# Fitting a nanobody to a mycobacterial ANTAR domain

How can one binder satisfy both greasy and charged chemistry in the same small site? Our target, an ANTAR domain-containing protein from Mycobacteriaceae, presents helices bearing nonpolar side chains among charged ones, beside an arginine-rich N-terminal loop. Nonpolar groups gain from being covered, while charged groups need partners to replace the water they lose.

Target sequence: MTQVDRRADPDSRRVIDLAIGILMGLRGCSEGEAFDDLVDAVHETGIGPAGLAAALTHVVGGKGERVAHQSEVIRVWGHLLTTRSGLRDRDHLN

Starting nanobody (VHH): QVQLQESGGGLVQAGGSLRLSCTASGRTGIIDAVGWFRQAPGKEREFVATVSIYDPDTDYADSVKGRFTISRDNAKNTVYLQMNSLKPEDTAVYYCAAEVLTPRSPPGEYTYWGQGTQVTVSS

Modelled complex:
């Protein structure tokens, strides 16, 4: 009864799960904390979770091509990308 | 915890129009879709319409296609159901319901429900 015909992209859940995994790695946090990070980003930007997740995955994947929402992803998570990926040669967080 | 509040119900003559609103509040997950359902006395609750919050997708029950339009205003956390050409058989309590994304949520499951708003269409 509560199940209805949704037109959600079947890949939407998969890309969200990938983004959660990426955030867990970048932040060194739990799955739940990474999910909350995604939720906060959705609320802050007004961009859907699949859209943000796809953009984050693409930015981290390093292909260099521009994607929708790239600037928002960099604004929200850019501090994690530059801090963890190559600007520091330490294993301590700020 | 998502809390849903319906408004806009009332009494209207057949052929008339009403617009229902569903406003979401509370700090929890992500609302991925909002649906409208209705239940007349002695009948099973039935699907009316649904809208995705972040995609342009909508869907309608056959009984309301062409007469009802679902829409959303994400800035106000509000979903609307515009009901035109109302018939006595549209008389029911109308509920909004939300599908909330969680780490393990199955797609298409509506887990949060409003209290309902009465719509009465007189002949």
């Amino acid at each position: 009864m509560t199940q209805v015909d949704r037109r959600a992209d079947p890949d939407s859940r998969r890309v969200i799960d990938l983004a959660i995994g990426i955030l867990m790695g970048l932040r060194g946090c739990s799955e739940g904390e990474a999910f909350d990070d995604l939720v906060d980003a959705v609320h802050e930007t007004g961009i859907g979770p699949a859209g943000l997740a796809a953009a984050l995955t693409h930015v981290v994947g390093g292909k260099g091509e521009r994607v929708a929402h790239q600037s928002e992803v960099i604004r929200v998570w850019g501090h994690l990308l530059t801090t963890r990926s190559g600007l520091r040669d330490r294993d301590h967080l700020n | 915890q998502v809390q849903l509040q319906e408004s806009g119900g009332g009494l209207v003559q057949a052929g008339g129009s009403l617009r229902l609103s569903c406003t979401a509040s509370g700090r929890t997950g992500i609302i991925d879709a909002v649906g409208w359902f209705r239940q007349a006395p002695g009948k099973e609750r039935e699907f009316v319409a649904t809208v995705s919050i972040y995609d342009p997708d909508t869907d309608y029950a056959d009984s309301v296609k062409g007469r009802f339009t679902i829409s959303r205003d994400n800035a106000k956390n509000t979903v609307y159901l515009q009901m035109n050409s109302l018939k006595p058989e549209d008389t029911a309590v109308y509920y909004c319901a939300a599908e909330v994304l969680t780490p393990r949520s199955p797609p298409g499951e509506y887990t949060y429900w409003g209290q309902g708003t009465q719509v009465t269409v007189s002949s």

All structures and binding outcomes here are in silico predictions, with nothing measured. Numbering is sequential along each chain and follows no antibody scheme.

At the start, the binder's Ile30 (CDR1) and Tyr54 (CDR2) lie against the target's Val42 and Pro49. CDR3 reaches the target's Arg13 and Phe35, and framework residues meet its N-terminal loop. Each candidate is compared with the parent sequence, meaning the best design so far. All mutations are in the binder.

## Candidate 1: P106I

Pro106, in CDR3, has no stable contact with the target. With isoleucine here, predicted binding is stronger. Ile106 makes no stable contact either, but the binder's Ser105 now hydrogen-bonds to the target's Arg13, and Pro107 rests against that arginine. Removing the proline's backbone constraint may let its neighbors settle into place. P106I enters the parent sequence.

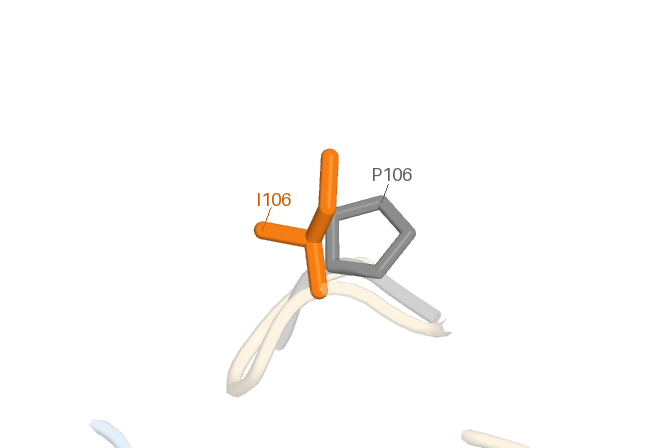
P106I, with no target residue near enough to draw; in the close-ups the old side chain is gray, the new one orange and target residues blue. Dashes in these pictures mark polar contacts in a single prediction; a bond that most other predictions lack is treated as absent in the text.

## Candidate 2: P103L

Pro103, in CDR3, lies against the target's Phe35 and hydrogen-bonds through its backbone to Arg13. Leucine is strongly disfavored by the calculation, which finds no reliable binding mode. Losing the ring may unsettle the loop in this particular parent, but there are no contacts to test that idea against. The mutation is dropped.

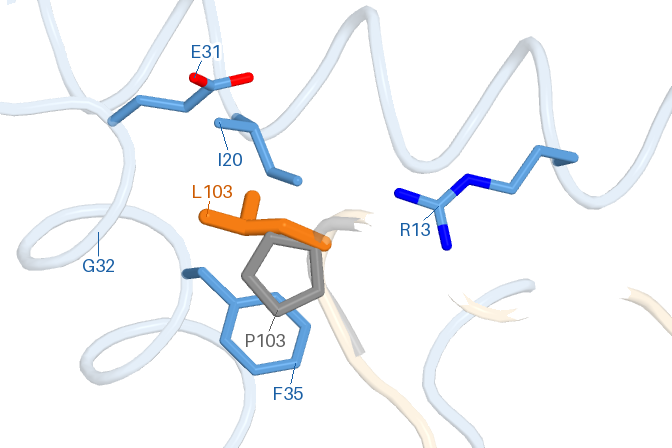
P103L with the target's Arg13, Ile20, Glu31, Gly32 and Phe35.

## Candidate 3: S52R

Ser52, in CDR2, only grazes the target's Arg6. Predicted affinity is essentially unchanged with arginine, which finds no lasting partner. Elsewhere the binder's Trp113 gains contact with the target's Met1, while its Thr50 loses contact with Arg6. The long side chain can probably stay in solvent, and the parent sequence stands.

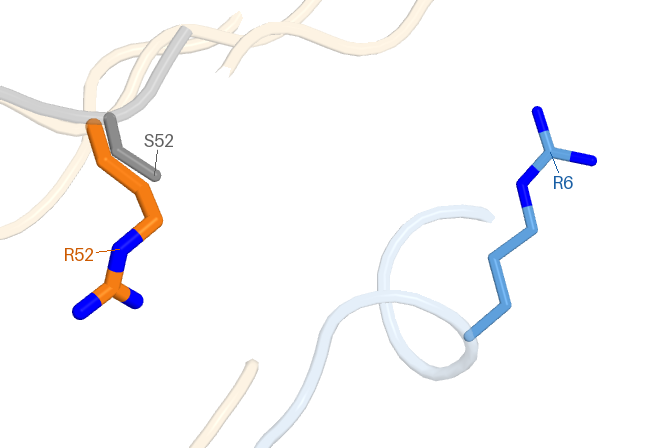
S52R beside the target's Arg6.

## Candidate 4: D55S and R104S

Neither Asp55 in CDR2 nor Arg104 in CDR3 engages the target steadily. When both become serine, the modelled interaction stays about the same. The serines also lack stable contacts, though the backbone of the binder's Gly29 gains a hydrogen bond to the target's His43. These two charges appear dispensable as a pair. Neither mutation is kept.

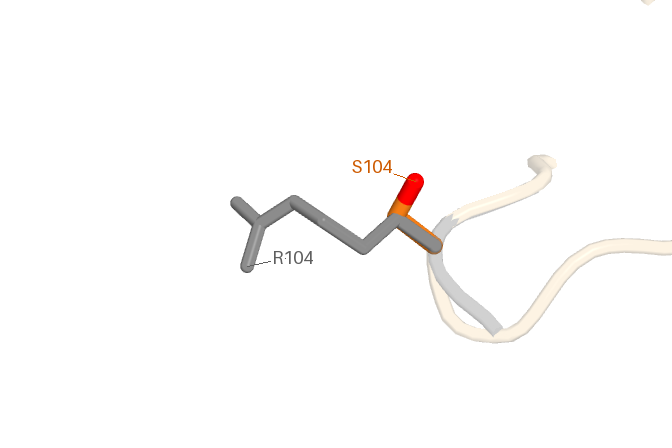
R104S, with no target residue close enough to be drawn.

## Candidate 5: P103A and Y110W

Both positions are in CDR3: Pro103 meets the target's Arg13 and Phe35, and Tyr110 covers its Val4. Together, the mutations are expected to reduce affinity. Ala103 preserves the proline's contacts, but Trp110 leaves Val4 and merely brushes Gln3 and Arg7. The binder's Ser105 and Pro107 also let go of Arg13. Either mutation could have disturbed the loop, and both are discarded.

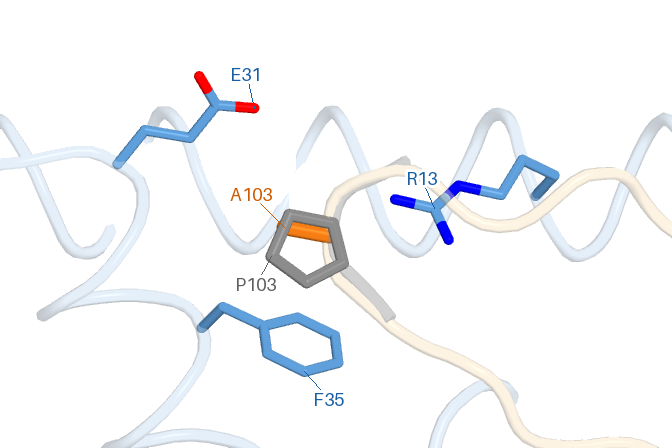
P103A with the target's Arg13, Glu31 and Phe35.

## Candidate 6: S52T and E99G

Ser52 in CDR2 sits at the edge of the target's Arg6, with which Glu99 in CDR3 forms a salt bridge. Predicted affinity falls sharply for the pair, and no dependable complex emerges. Glycine removes the charge and may loosen the base of CDR3, while threonine adds a branch close to the backbone. Their effects cannot be separated, and neither is retained.

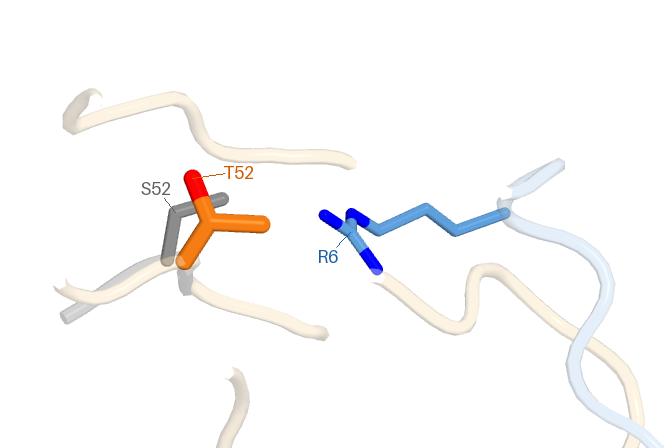
S52T near the target's Arg6, with the variant laid onto the earlier design's pose.

## Candidate 7: G108S

Gly108, in CDR3, lightly touches the target's Gln3, Val4 and Ala8. With serine, predicted binding is much weaker, and the model cannot place the binder with confidence. Glycine allows close approaches and backbone angles that other residues resist, and either could matter here. The parent sequence keeps it.

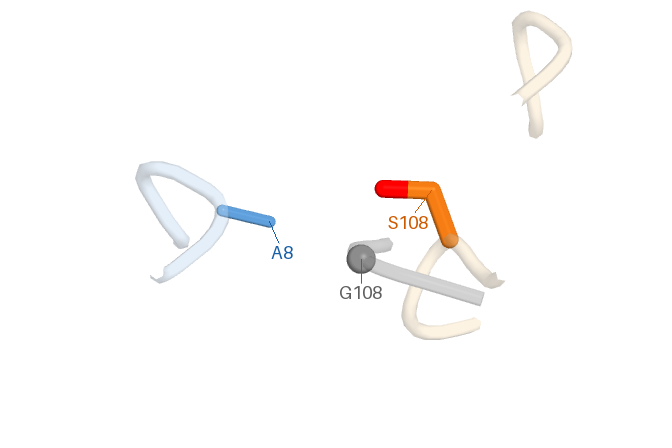
G108S near the target's Ala8, with the variant superimposed on the earlier design's pose.

## Candidate 8: Y54F and L101R

Tyr54 in CDR2 covers the target's Val42, Gly46, Gly48 and Pro49. Leu101 in CDR3 nestles among its Arg13, Ile16, Phe35 and Pro49. The calculation heavily disfavors this candidate and yields no trustworthy arrangement. A positive charge in a largely nonpolar spot beside Arg13 is a plausible cause, although the missing tyrosine hydroxyl may contribute. Both mutations are set aside.

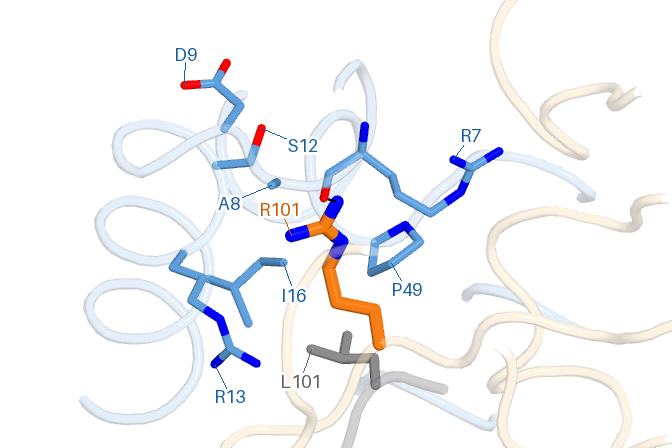
L101R with target residues including Arg7, Asp9, Arg13, Ile16 and Pro49.

## Candidate 9: L101W and P103D

In CDR3, Leu101 and Pro103 both contact the target's Phe35 and Arg13, and the leucine also reaches Ile16 and Pro49. The modelled interaction gets far weaker, with no well-defined binding geometry. Tryptophan may be too bulky for the leucine's space, and aspartate may suit the face of Phe35 poorly. This pair cannot tell us which matters, and it is not carried forward.

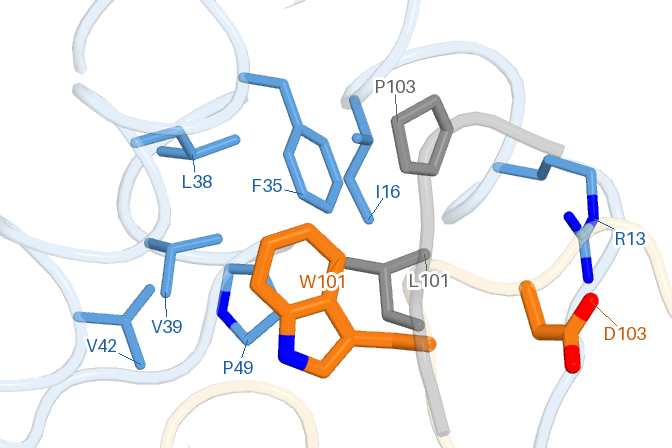
L101W and P103D among target residues including Arg13, Ile16, Phe35, Val39 and Pro49.

## Candidate 10: S105D

Ser105, in CDR3, hydrogen-bonds to the target's Arg13. On changing it to aspartate, predicted affinity falls. Asp105 forms no salt bridge or other steady contact, and the binder also loses the packing of Pro107 on Arg13 and of Thr50 on Arg6. Opposite charges need suitable geometry to pair, which this loop apparently does not supply. Serine stays.

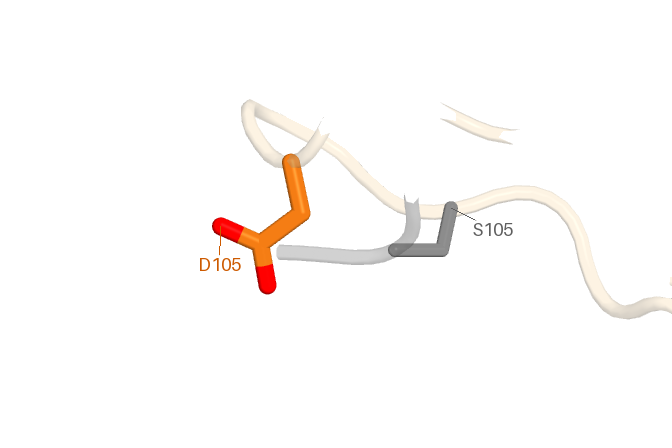
S105D, with the old binder laid onto the new pose and no target residue near enough to draw.

## Candidate 11: G108A

Alanine adds just a methyl group to Gly108, the CDR3 residue that skims the target's Gln3, Val4 and Ala8. This is expected to reduce affinity greatly, and no credible complex is found. Since serine behaves similarly, the likely problem is the loss of glycine itself, more than the polarity of its replacement. The parent sequence is unchanged.

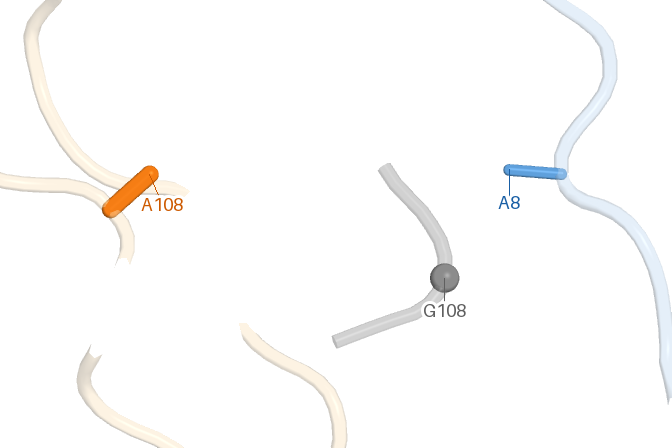
G108A near the target's Ala8, with the variant placed on the earlier design's pose.

## Candidate 12: D32L

Asp32, in CDR1, makes only glancing contact with the target's Pro49. Leucine is favored by the calculation. It packs against the proline ring, and the binder's Ser105 gains a backbone hydrogen bond to the target's Arg13. A hydrocarbon side chain probably suits this nonpolar surface better than a carboxylate, which is costly to strip of water. D32L joins P106I in the parent sequence.

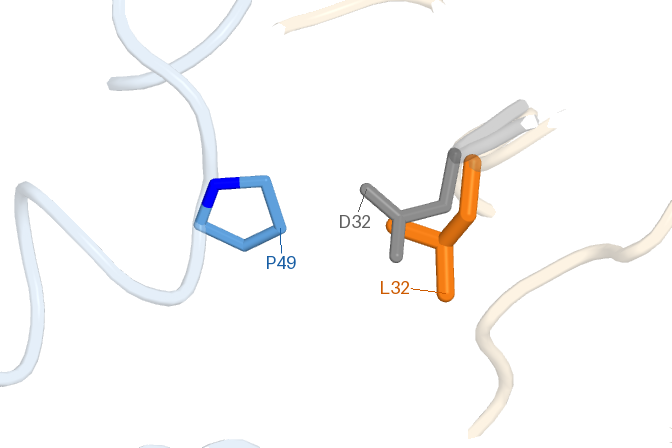
D32L beside the target's Pro49.

## Candidate 13: L101E

Leu101, in CDR3, contacts the target's Arg13, Ile16, Phe35 and Pro49. Predicted binding is far weaker with glutamate. Glu101 forms a salt bridge with Arg13 and still meets Phe35, but it gives up Ile16 and Pro49, and the binder shifts. New contacts form with the target's Val4 and Arg6, while the binder's Pro107 and the Ser105 backbone lose Arg13. Ion pairing seems a poor trade for nonpolar packing here, so leucine remains.

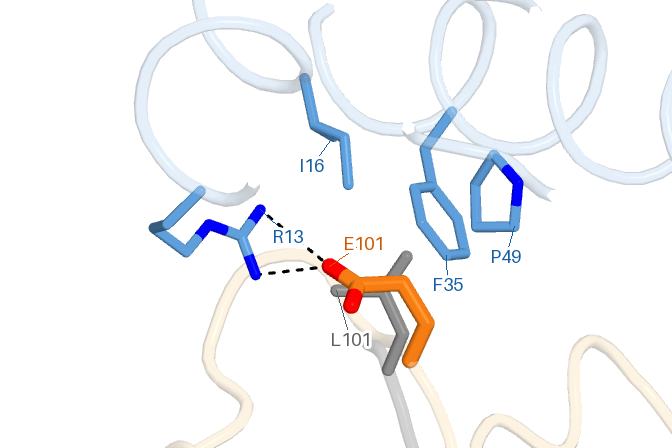
L101E with the target's Arg13, Ile16, Phe35 and Pro49.

## Candidate 14: L32D and I53W

Leu32 in CDR1 rests on the target's Pro49, whereas Ile53 in CDR2 has no consistent contact. The modelled interaction gets weaker with these mutations. Neither new residue engages the target steadily, though the binder's Phe47 gains contact with Val4. Given the result for D32L alone, its reversal probably accounts for at least part of the loss, leaving the tryptophan's role uncertain. Neither is adopted.

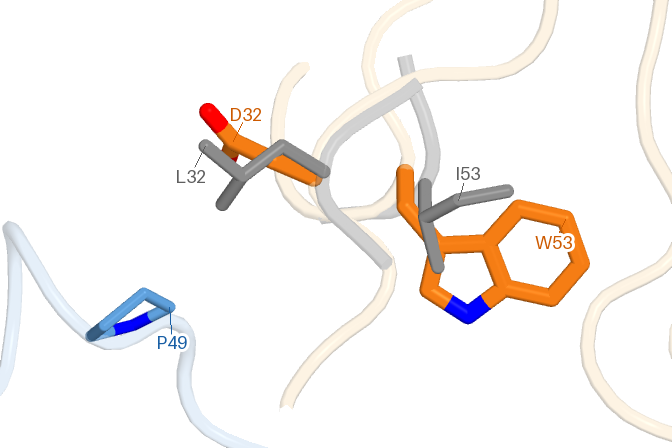
L32D and I53W with the target's Pro49.

## Candidate 15: G108T

In the current parent sequence, Gly108 of CDR3 just brushes the target's Arg6, Arg7 and Ala8. Threonine is expected to reduce affinity. It packs against Arg7, and the binder picks up contacts with His43 and Val4. However, the binder's Leu101 loses Ile16, Ser105 loses a hydrogen bond to Arg13, and Pro107 leaves that arginine. A side chain here seems to disturb the rest of CDR3, so glycine is retained.

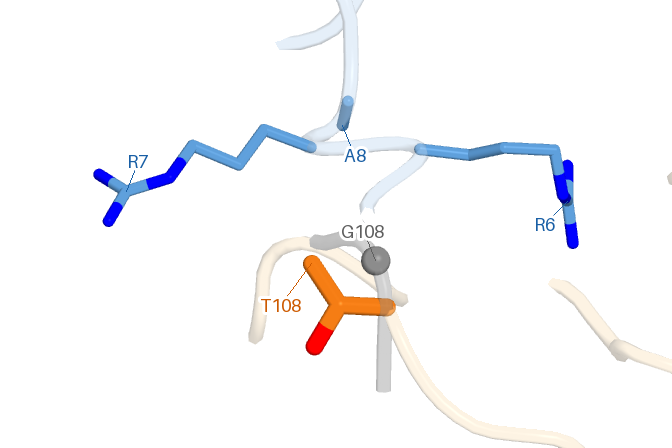
G108T with the target's Arg6, Arg7 and Ala8.

## Candidate 16: I30V and P103L

Ile30 in CDR1 lies against the target's Val39, Val42 and Pro49. Pro103 in CDR3 meets its Phe35 and bonds through the backbone to Arg13. Predicted affinity rises, and both mutations are kept. Val30 preserves the isoleucine's contacts, while Leu103 preserves the proline's and also reaches the target's Glu31. The binder's Ser105 loses its backbone hydrogen bond to Arg13.

P103L alone was strongly disfavored in a parent with Ile30 and Asp32. Its effect therefore seems to depend on context, although the contacts do not explain how, and neither mutation can take sole credit.

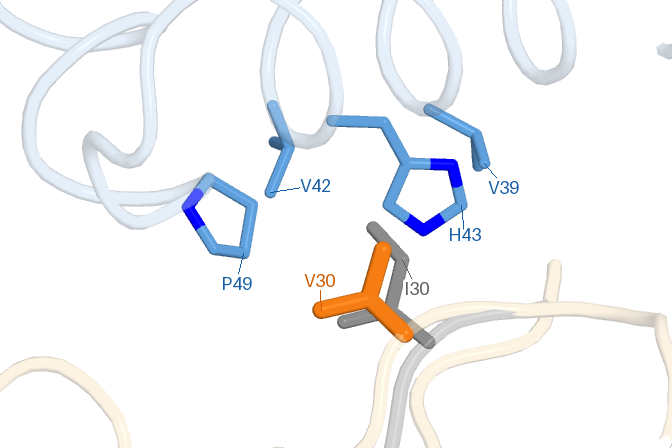
I30V with the target's Val39, Val42, His43 and Pro49.

## The resulting design

Candidate 16 is the best overall, carrying I30V, D32L, P103L and P106I. Its interface is modelled with confidence, and its predicted binding is much stronger than that of the starting nanobody.

Final sequence: QVQLQESGGGLVQAGGSLRLSCTASGRTGVILAVGWFRQAPGKEREFVATVSIYDPDTDYADSVKGRFTISRDNAKNTVYLQMNSLKPEDTAVYYCAAEVLTLRSIPGEYTYWGQGTQVTVSS

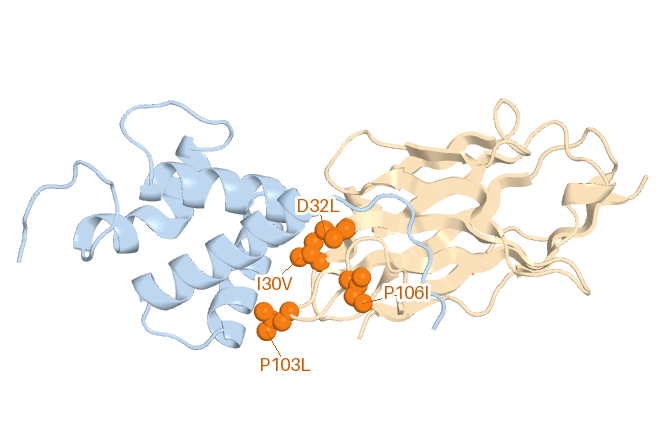
The final complex, with the target pale blue, the binder pale orange and the side chains that differ from the start as orange spheres.

## What this target wants from a binder

The predictions favor nonpolar coverage of the target's Ile16, Phe35, Val39, Val42 and Pro49. The binder supplies it with valine or isoleucine at 30, leucine at 32 and 101, and an aromatic side chain, Tyr54. At 103, proline or leucine covers Phe35, with leucine favored only in the company of Val30 and Leu32.

Around the target's Arg13, the favored arrangement uses neutral partners: backbone hydrogen bonds from the binder's residues 102 and 103, a hydrogen bond from Ser105, and packing by Pro107. Isoleucine at 106 and glycine at 108 appear to support this loop shape. The binder's Phe37, Thr50, Glu109 and Trp113 meet the target's N-terminal loop, though none was varied.

The calculations argue against replacing Gly108, placing aspartate at 32 or 105, and putting charge or, less certainly, extra bulk at 101. Above all, they favor preserving the nonpolar packing and the fit of CDR3 over adding acidic residues to match the target's arginines.